A proline in a loop of the target, a bacterial dienelactone hydrolase family protein, was the landmark of this site: several side chains of the starting nanobody gathered around its ring. Beside it lay a helix, and beyond that a strand with backbone available for pairing. Every structure and effect here was computed, so a prediction, not an assay, decided each outcome.

The target sequence: MHSEDIEYFIEGVRYLGHLAVPDGTDARPAVLVCHEGPGLTGHPKARARRLADELGYLAFALDYYGDGVPPPIDEMPALLGALRDDPTTTRQRAFAGLDVLLAHPRADRGRVGVIGYCFGGTMALELGRAGAAVQAIVGFHSGLANPSPGDEVRITGKVLVCIGVDDPIIPPSQRATFEEEMNAAGVDWQMILYSGAGHSFTNKSMDGSRPGFVYHEPSDRRSWQAMVNLFDEVFG

The starting binder: QVQLQESGGGLVQPGGSLRLSCAASGDIFSIMSMGWYRQSPGKQRELVATIINENIYIHVYSVKGRFTISRENAKNAWYLQMNSLKPEDTGVYYCHAKTRSTPNSWGQGTQVTVSS

The two are predicted to dock like this:
Amino acid sequence: MHSEDIEYFIEGVRYLGHLAVPDGTDARPAVLVCHEGPGLTGHPKARARRLADELGYLAFALDYYGDGVPPPIDEMPALLGALRDDPTTTRQRAFAGLDVLLAHPRADRGRVGVIGYCFGGTMALELGRAGAAVQAIVGFHSGLANPSPGDEVRITGKVLVCIGVDDPIIPPSQRATFEEEMNAAGVDWQMILYSGAGHSFTNKSMDGSRPGFVYHEPSDRRSWQAMVNLFDEVFG
Amino acid sequence: QVQLQESGGGLVQPGGSLRLSCAASGDIFSIMSMGWYRQSPGKQRELVATIINENIYIHVYSVKGRFTISRENAKNAWYLQMNSLKPEDTGVYYCHAKTRSTPNSWGQGTQVTVSS
């Protein structure tokens, strides 16, 4: 496995993503990784490398903030709120990352997945709602709300969302609304609820200093395996 | 099918400039990205620059600020403007297209030699 940072520009604005390439020269399943609110830090990059190293997938972790610079902690809530309220920009940045991944010579356009953590999973869902040609969408502890409820939901791939039962930012009513949305659109979807898990349960740096934001090893391990099972099914 | 033809290579002194051209024919409306790769002596083929969907640009760090990829829609042609050339830029330059239906199309390559 080889990994490197990839500089890319959208209309003159700089972004710095992370590419992980499995060994060999043949075409591989391709997976886009959308990072969490703190930015494209060690956690999302390590998950991209893990996809390549453990599963042999071509993986690209996009940079939805730009310039490869994590936002200041005090500015992060406003930046995430702006993206959440602007599905056009969220989709544009997600499609740009997907396009970078799929331009790679080893990307197999018939075997494409997208995963995301926290808001990154919300971005992955927006990519799917917009009709991106992806076979699987996986959200880890991600907001489920559709910012454009009147618009046609164009998801053609399979959806997996992994949610902690105790997640303070993803209430049961949001889960119920998501179920209605997915069923109305005829999507093949799954939701897995993990007892004892809160928000960001996949991120080892979460120590519980913010209530409800804590790493939970069993749920991290089990949700990863659930993703692997879905990818095995859709990538054959 | 997409077919690619490179031109514009040659011998140039250090600090000089060249402009490579890539003409595309065939199923050109299926092209999602067009890029330039190079193969230096004894090395594997490496990315130099790419345009994706007309609005996303990638330039590798070693050529940033010196090379510019561009396109001319009327001619179905892509260009690599290479300025401030260095001996390490020597190699065979390949045009590459990724399409929605055909994963990879490559040109035959054009030699660029930077030497005094």

Numbering runs sequentially along each chain, not by an antibody scheme. All edits were in the binder, and each mutant was compared with the template, the best design so far.

Introducing T99→Y into CDR3 decreased the predicted affinity. Threonine and tyrosine alike only grazed target R109, while binder M32 lost its packing against that arginine. The larger ring apparently found nothing to hold, and the template stayed.

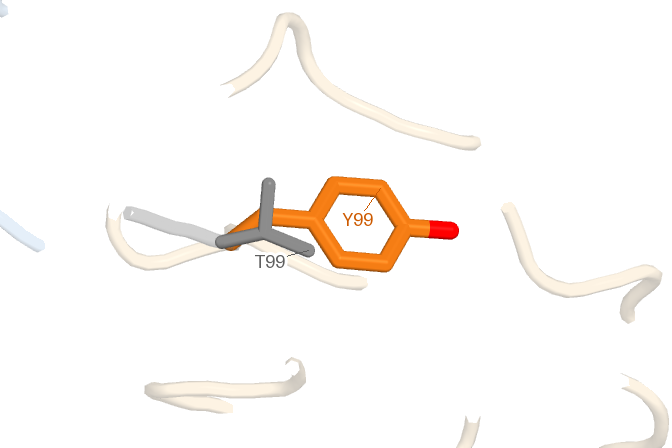
T99→Y, with the old side chain gray and the new one orange; target residues, blue in these close-ups, were too distant to draw here. Only one of the repeated predictions is pictured each time, with dashes for its possible hydrogen bonds; the text follows the consensus of the predictions, so the two can differ.

For N104→Q, also in CDR3, predicted affinity went sharply up. Both amides lay against target P105 and hydrogen-bonded to its backbone, and binder M32 again left target R109. The extra methylene may have eased the hydrogen bond's geometry, though the contacts alone did not explain so large a gain. This mutant became the template.

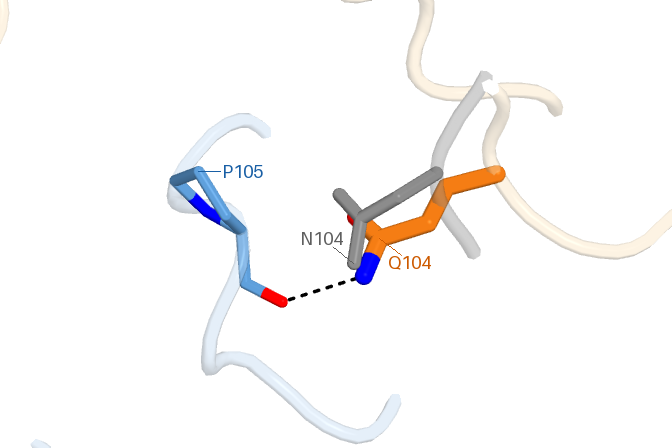
N104→Q beside target P105.

With I58→F installed in CDR2, the model gave a roughly equivalent binder. The ring kept isoleucine's contacts with target I6, Y8 and V100 and reached A103 too. Neighbours gained some packing and lost some, and binder N53 gave up its hydrogen bond to target D99, so the changes perhaps cancelled. The edit was not kept.

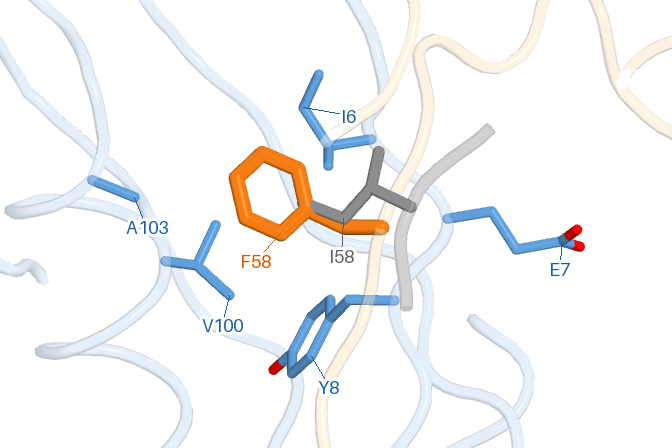
I58→F among target I6, Y8, V100 and A103.

As far as predicted binding went, N55→G in CDR2 with K98→F in CDR3 was severely detrimental. In the template, N55 had paired backbones with target E11, while K98 rested on target A103 and hydrogen-bonded to the backbone of target H104 and A107. The mutant could not be placed reliably, leaving no new contacts to read, and was dropped.

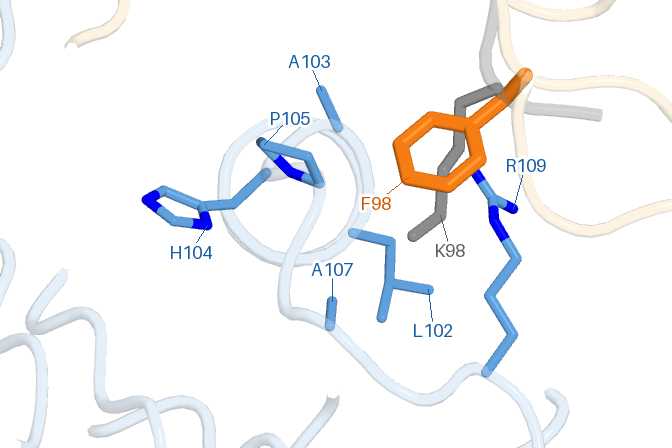
K98→F near target A103, H104, P105 and A107.

The computed verdict on I58→A with K98→F was improved binding. Alanine kept only target Y8, while phenylalanine traded lysine's hydrogen bonds for packing across target A103, H104, P105 and R109. In the framework, Q44 gained a hydrogen bond to the backbone of target G24 and L47 met target I6, although E46 approached the like-charged target E4. A broad ring plausibly suited that loop, but neither edit could be credited alone. Both entered the template.

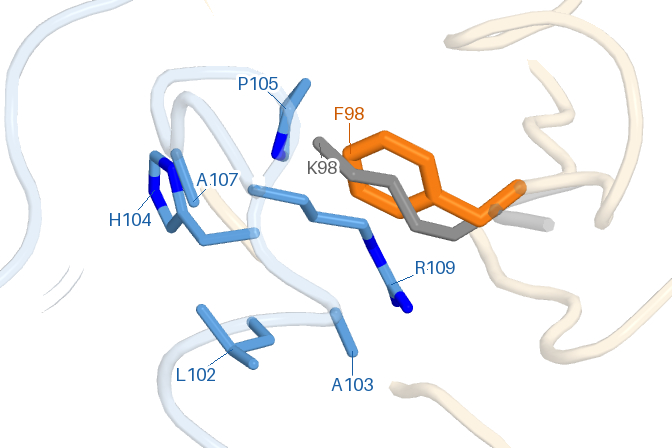
K98→F with target A103, H104, P105 and R109.

Introducing S33→R into CDR1 and I52→V into CDR2 greatly decreased the predicted affinity. Serine had just brushed target A103, and isoleucine had covered D99, V100 and A103 on the target helix. No dependable binding arrangement emerged. Arginine may have crowded the helix, or valine fallen short of it; neither was retained.

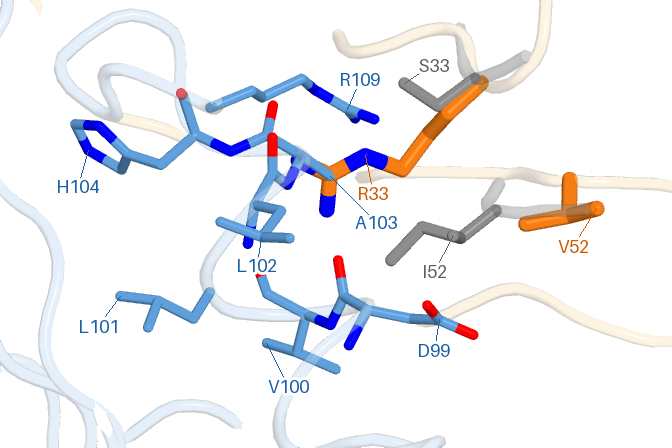
S33→R and I52→V, laid onto the template's pose, near target D99, V100, A103 and R109.

For N55→G alone, predicted affinity stayed essentially flat. Asparagine only skimmed target F9, I10 and E11 in this template, and glycine still skimmed F9 and E11, so the side chain seemed to contribute little. Its earlier failure alongside K98→F therefore looked dependent on context. The template kept asparagine.

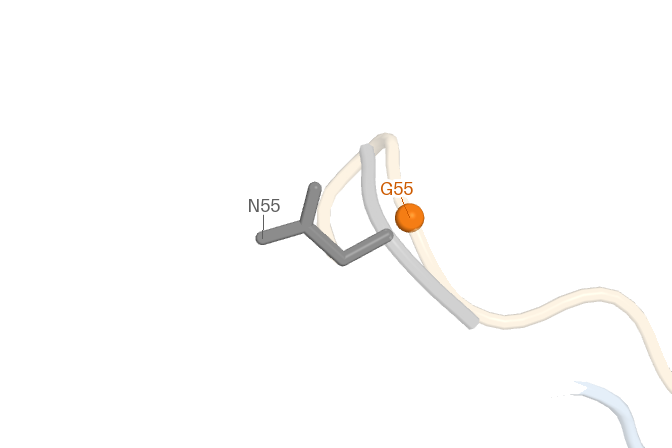
N55→G, with no target residue near enough to draw.

With I52→T and F98→V installed, the binder was predicted to be far inferior. Threonine surrendered isoleucine's hold on the helix, hardly reaching target D99. Valine kept target A103 and R109 but lost H104 and P105. Both edits removed nonpolar surface, which new packing elsewhere apparently could not replace, and the template stood.

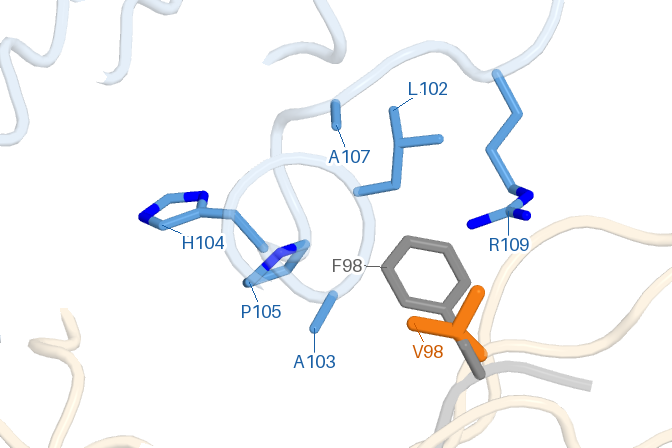
F98→V facing target A103, H104, P105 and R109.

As far as modelled binding went, A58→R was strongly detrimental. Alanine had sat against target Y8; with arginine, the model found no convincing placement. A long, charged side chain was probably hard to accommodate beside the hydrophobic target I6, Y8 and V100. Alanine stayed.

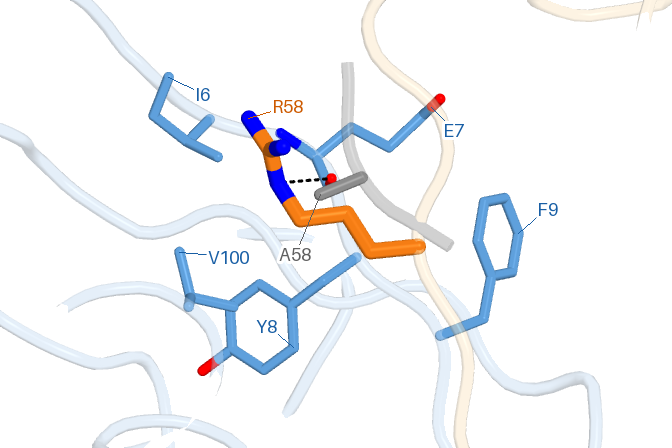
A58→R among target I6, Y8 and V100.

The predicted verdict on A58→W with Q104→L was greatly reduced binding. The template's contacts from these positions to target Y8 and P105 gave way to an uncertain complex. Tryptophan may have been too large, although phenylalanine had been tolerated earlier, and leucine's side chain could not hydrogen-bond to the target loop. Either could have been responsible, and both were discarded.

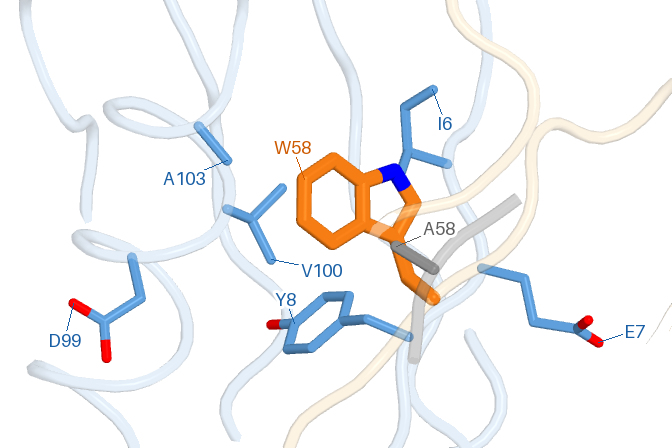
A58→W near target I6, Y8, V100 and A103.

Introducing I52→Y and H59→Y into CDR2 sharply decreased the expected affinity. Y52 kept the helix packing and even added hydrogen bonds to the backbone of target D99 and V100. Y59 preserved backbone pairing with target E7 but lost histidine's additional hydrogen bond and packing there, and binder K64 lost its salt bridge to the same glutamate. A looser grip on target E7, or too much bulk against the helix, might have explained the fall. Neither edit was kept.

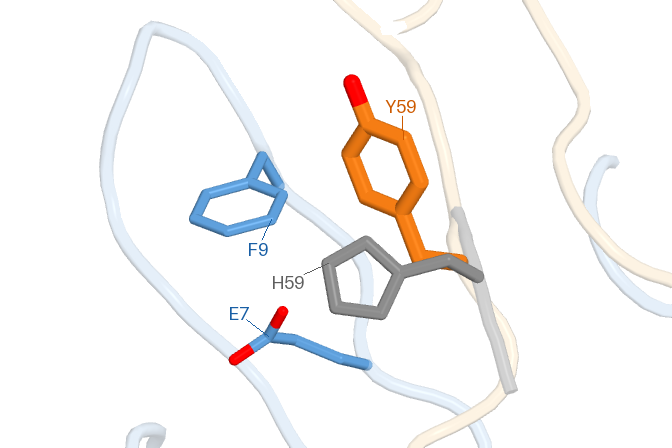
H59→Y beside target E7 and F9.

For T50→S in CDR2, computed affinity was about level. Either residue made only glancing contact with target A103, suggesting that the methyl group mattered little. Some surrounding contacts shifted, including loss of the bond from binder Q44 to target G24, without evident cost. Threonine remained.

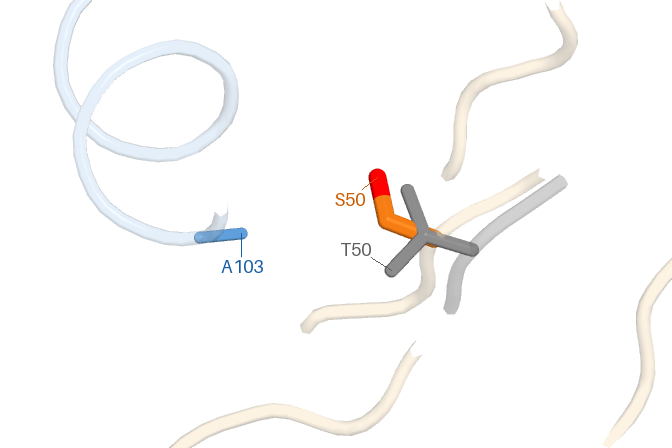
T50→S near target A103.

With I56→Y and Y57→W installed in CDR2, the prediction was a much poorer binder. I56 had leaned on target A96 and D99, while Y57 lay against target F9 and paired with its backbone. The mutant had no trustworthy placement. Enlarging adjacent residues may have overfilled the space between helix and strand, and the template was unchanged.

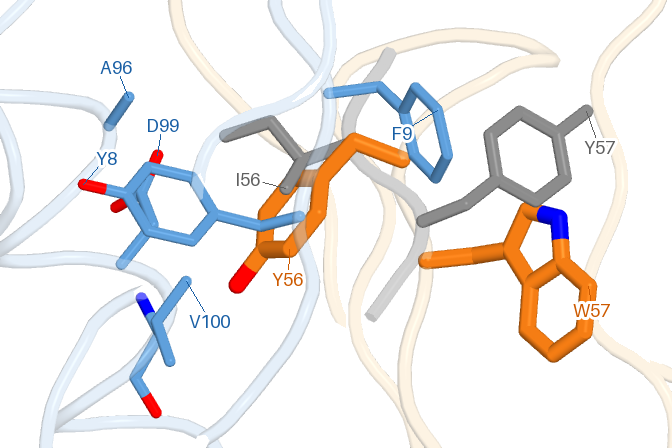
I56→Y and Y57→W with target Y8, F9, A96 and D99.

As far as predicted binding went, F29→G in CDR1 with I56→L was beneficial. Position 29 had no consistent target contact before or after, and leucine met target A96 and D99 as isoleucine had. Binder L47 and I52 actually lost packing on target I6 and D99, respectively. The contacts did not explain the gain; leucine's different branching or a freer CDR1 might have. Both edits joined the template.

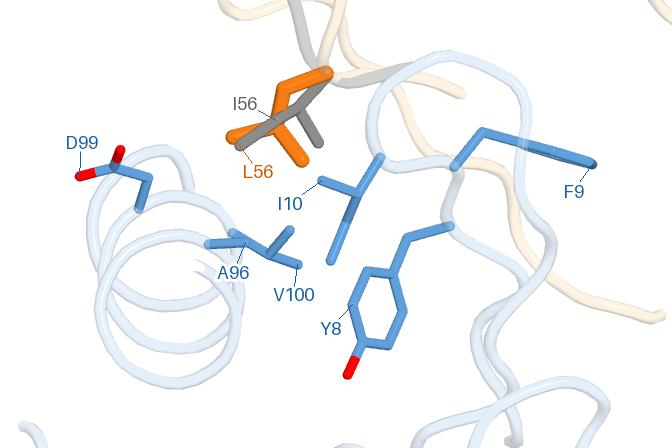
I56→L among target Y8, I10, A96 and D99.

The modelled verdict on N55→S was essentially unchanged binding. Serine reproduced asparagine's packing and backbone pairing with target E11, as one might expect of an interaction made largely by the main chain. Binder H59 lost contacts with target E7 and F9, while binder I52 regained target D99. The edit was not carried forward.

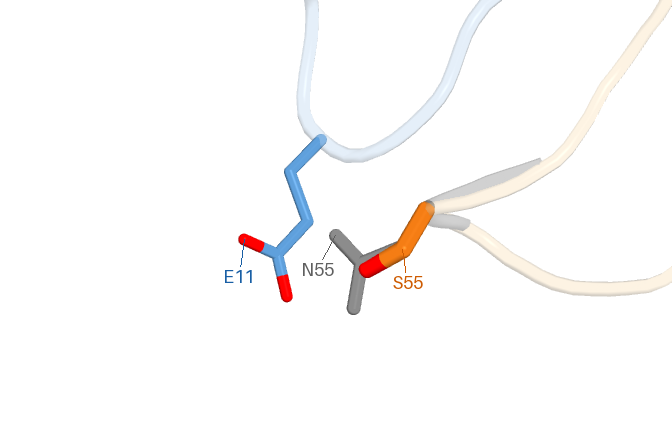
N55→S beside target E11.

Introducing L56→V and Y57→W greatly decreased the predicted affinity. The shorter valine held target A96 but not D99. Tryptophan kept tyrosine's interactions with target F9 and added target G12. Elsewhere, binder F98 lost target R109, though binder I52 and N53 recovered contact with target D99. These mixed changes hardly accounted for so large a fall. Tryptophan at 57 had now appeared in two poor mutants, but never alone.

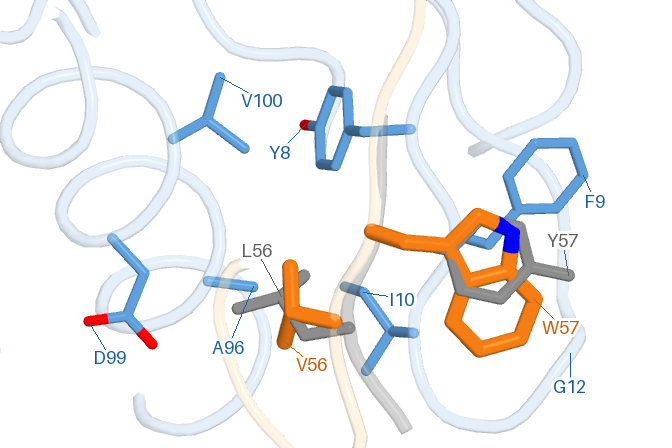
L56→V and Y57→W with target F9, G12, A96 and D99.

The best design overall thus carried F29→G, I56→L, I58→A, K98→F and N104→Q. It was predicted to bind far better than the start, with a confidently modelled interface.

Its sequence: QVQLQESGGGLVQPGGSLRLSCAASGDIGSIMSMGWYRQSPGKQRELVATIINENLYAHVYSVKGRFTISRENAKNAWYLQMNSLKPEDTGVYYCHAFTRSTPQSWGQGTQVTVSS

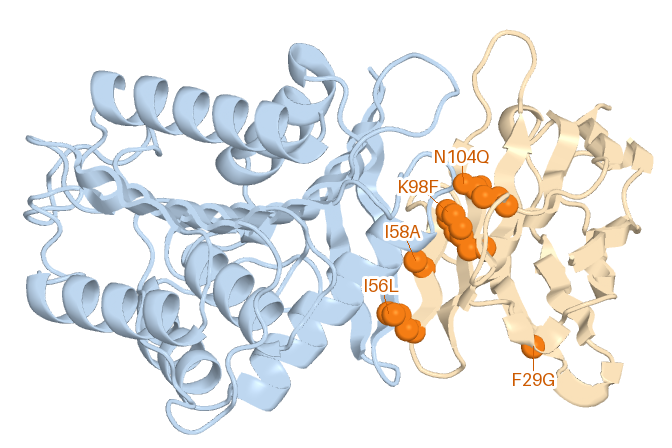
The final complex, with the target pale blue, the binder pale orange and the side chains that differ from the start as orange spheres.

So what did this target want? Around target P105, the predictions favored a cradle of binder Y37, H96, F98 and W106, with glutamine at 104 bonding to the proline's backbone. That glutamine was the only gain traced to a single edit; phenylalanine at 98 helped in company with alanine at 58. Against the target helix, they favored medium aliphatic side chains, isoleucine at 52 and leucine at 56, the latter arriving together with glycine at 29.

Along the strand, they favored backbone pairing from binder 55, 57, 59 and 61 to target E11, F9, E7 and D5, with binder H59 and K64 also engaging target E7. Binder positions 50 and 55 tolerated smaller residues. The predictions argued against arginine at 58 and tyrosine at 99 and, less certainly because the edits came in pairs, against tryptophan at 57 or 58, arginine at 33, tyrosine at 59, valine at 98, leucine at 104, and either shrinking 52 and 56 or making them aromatic.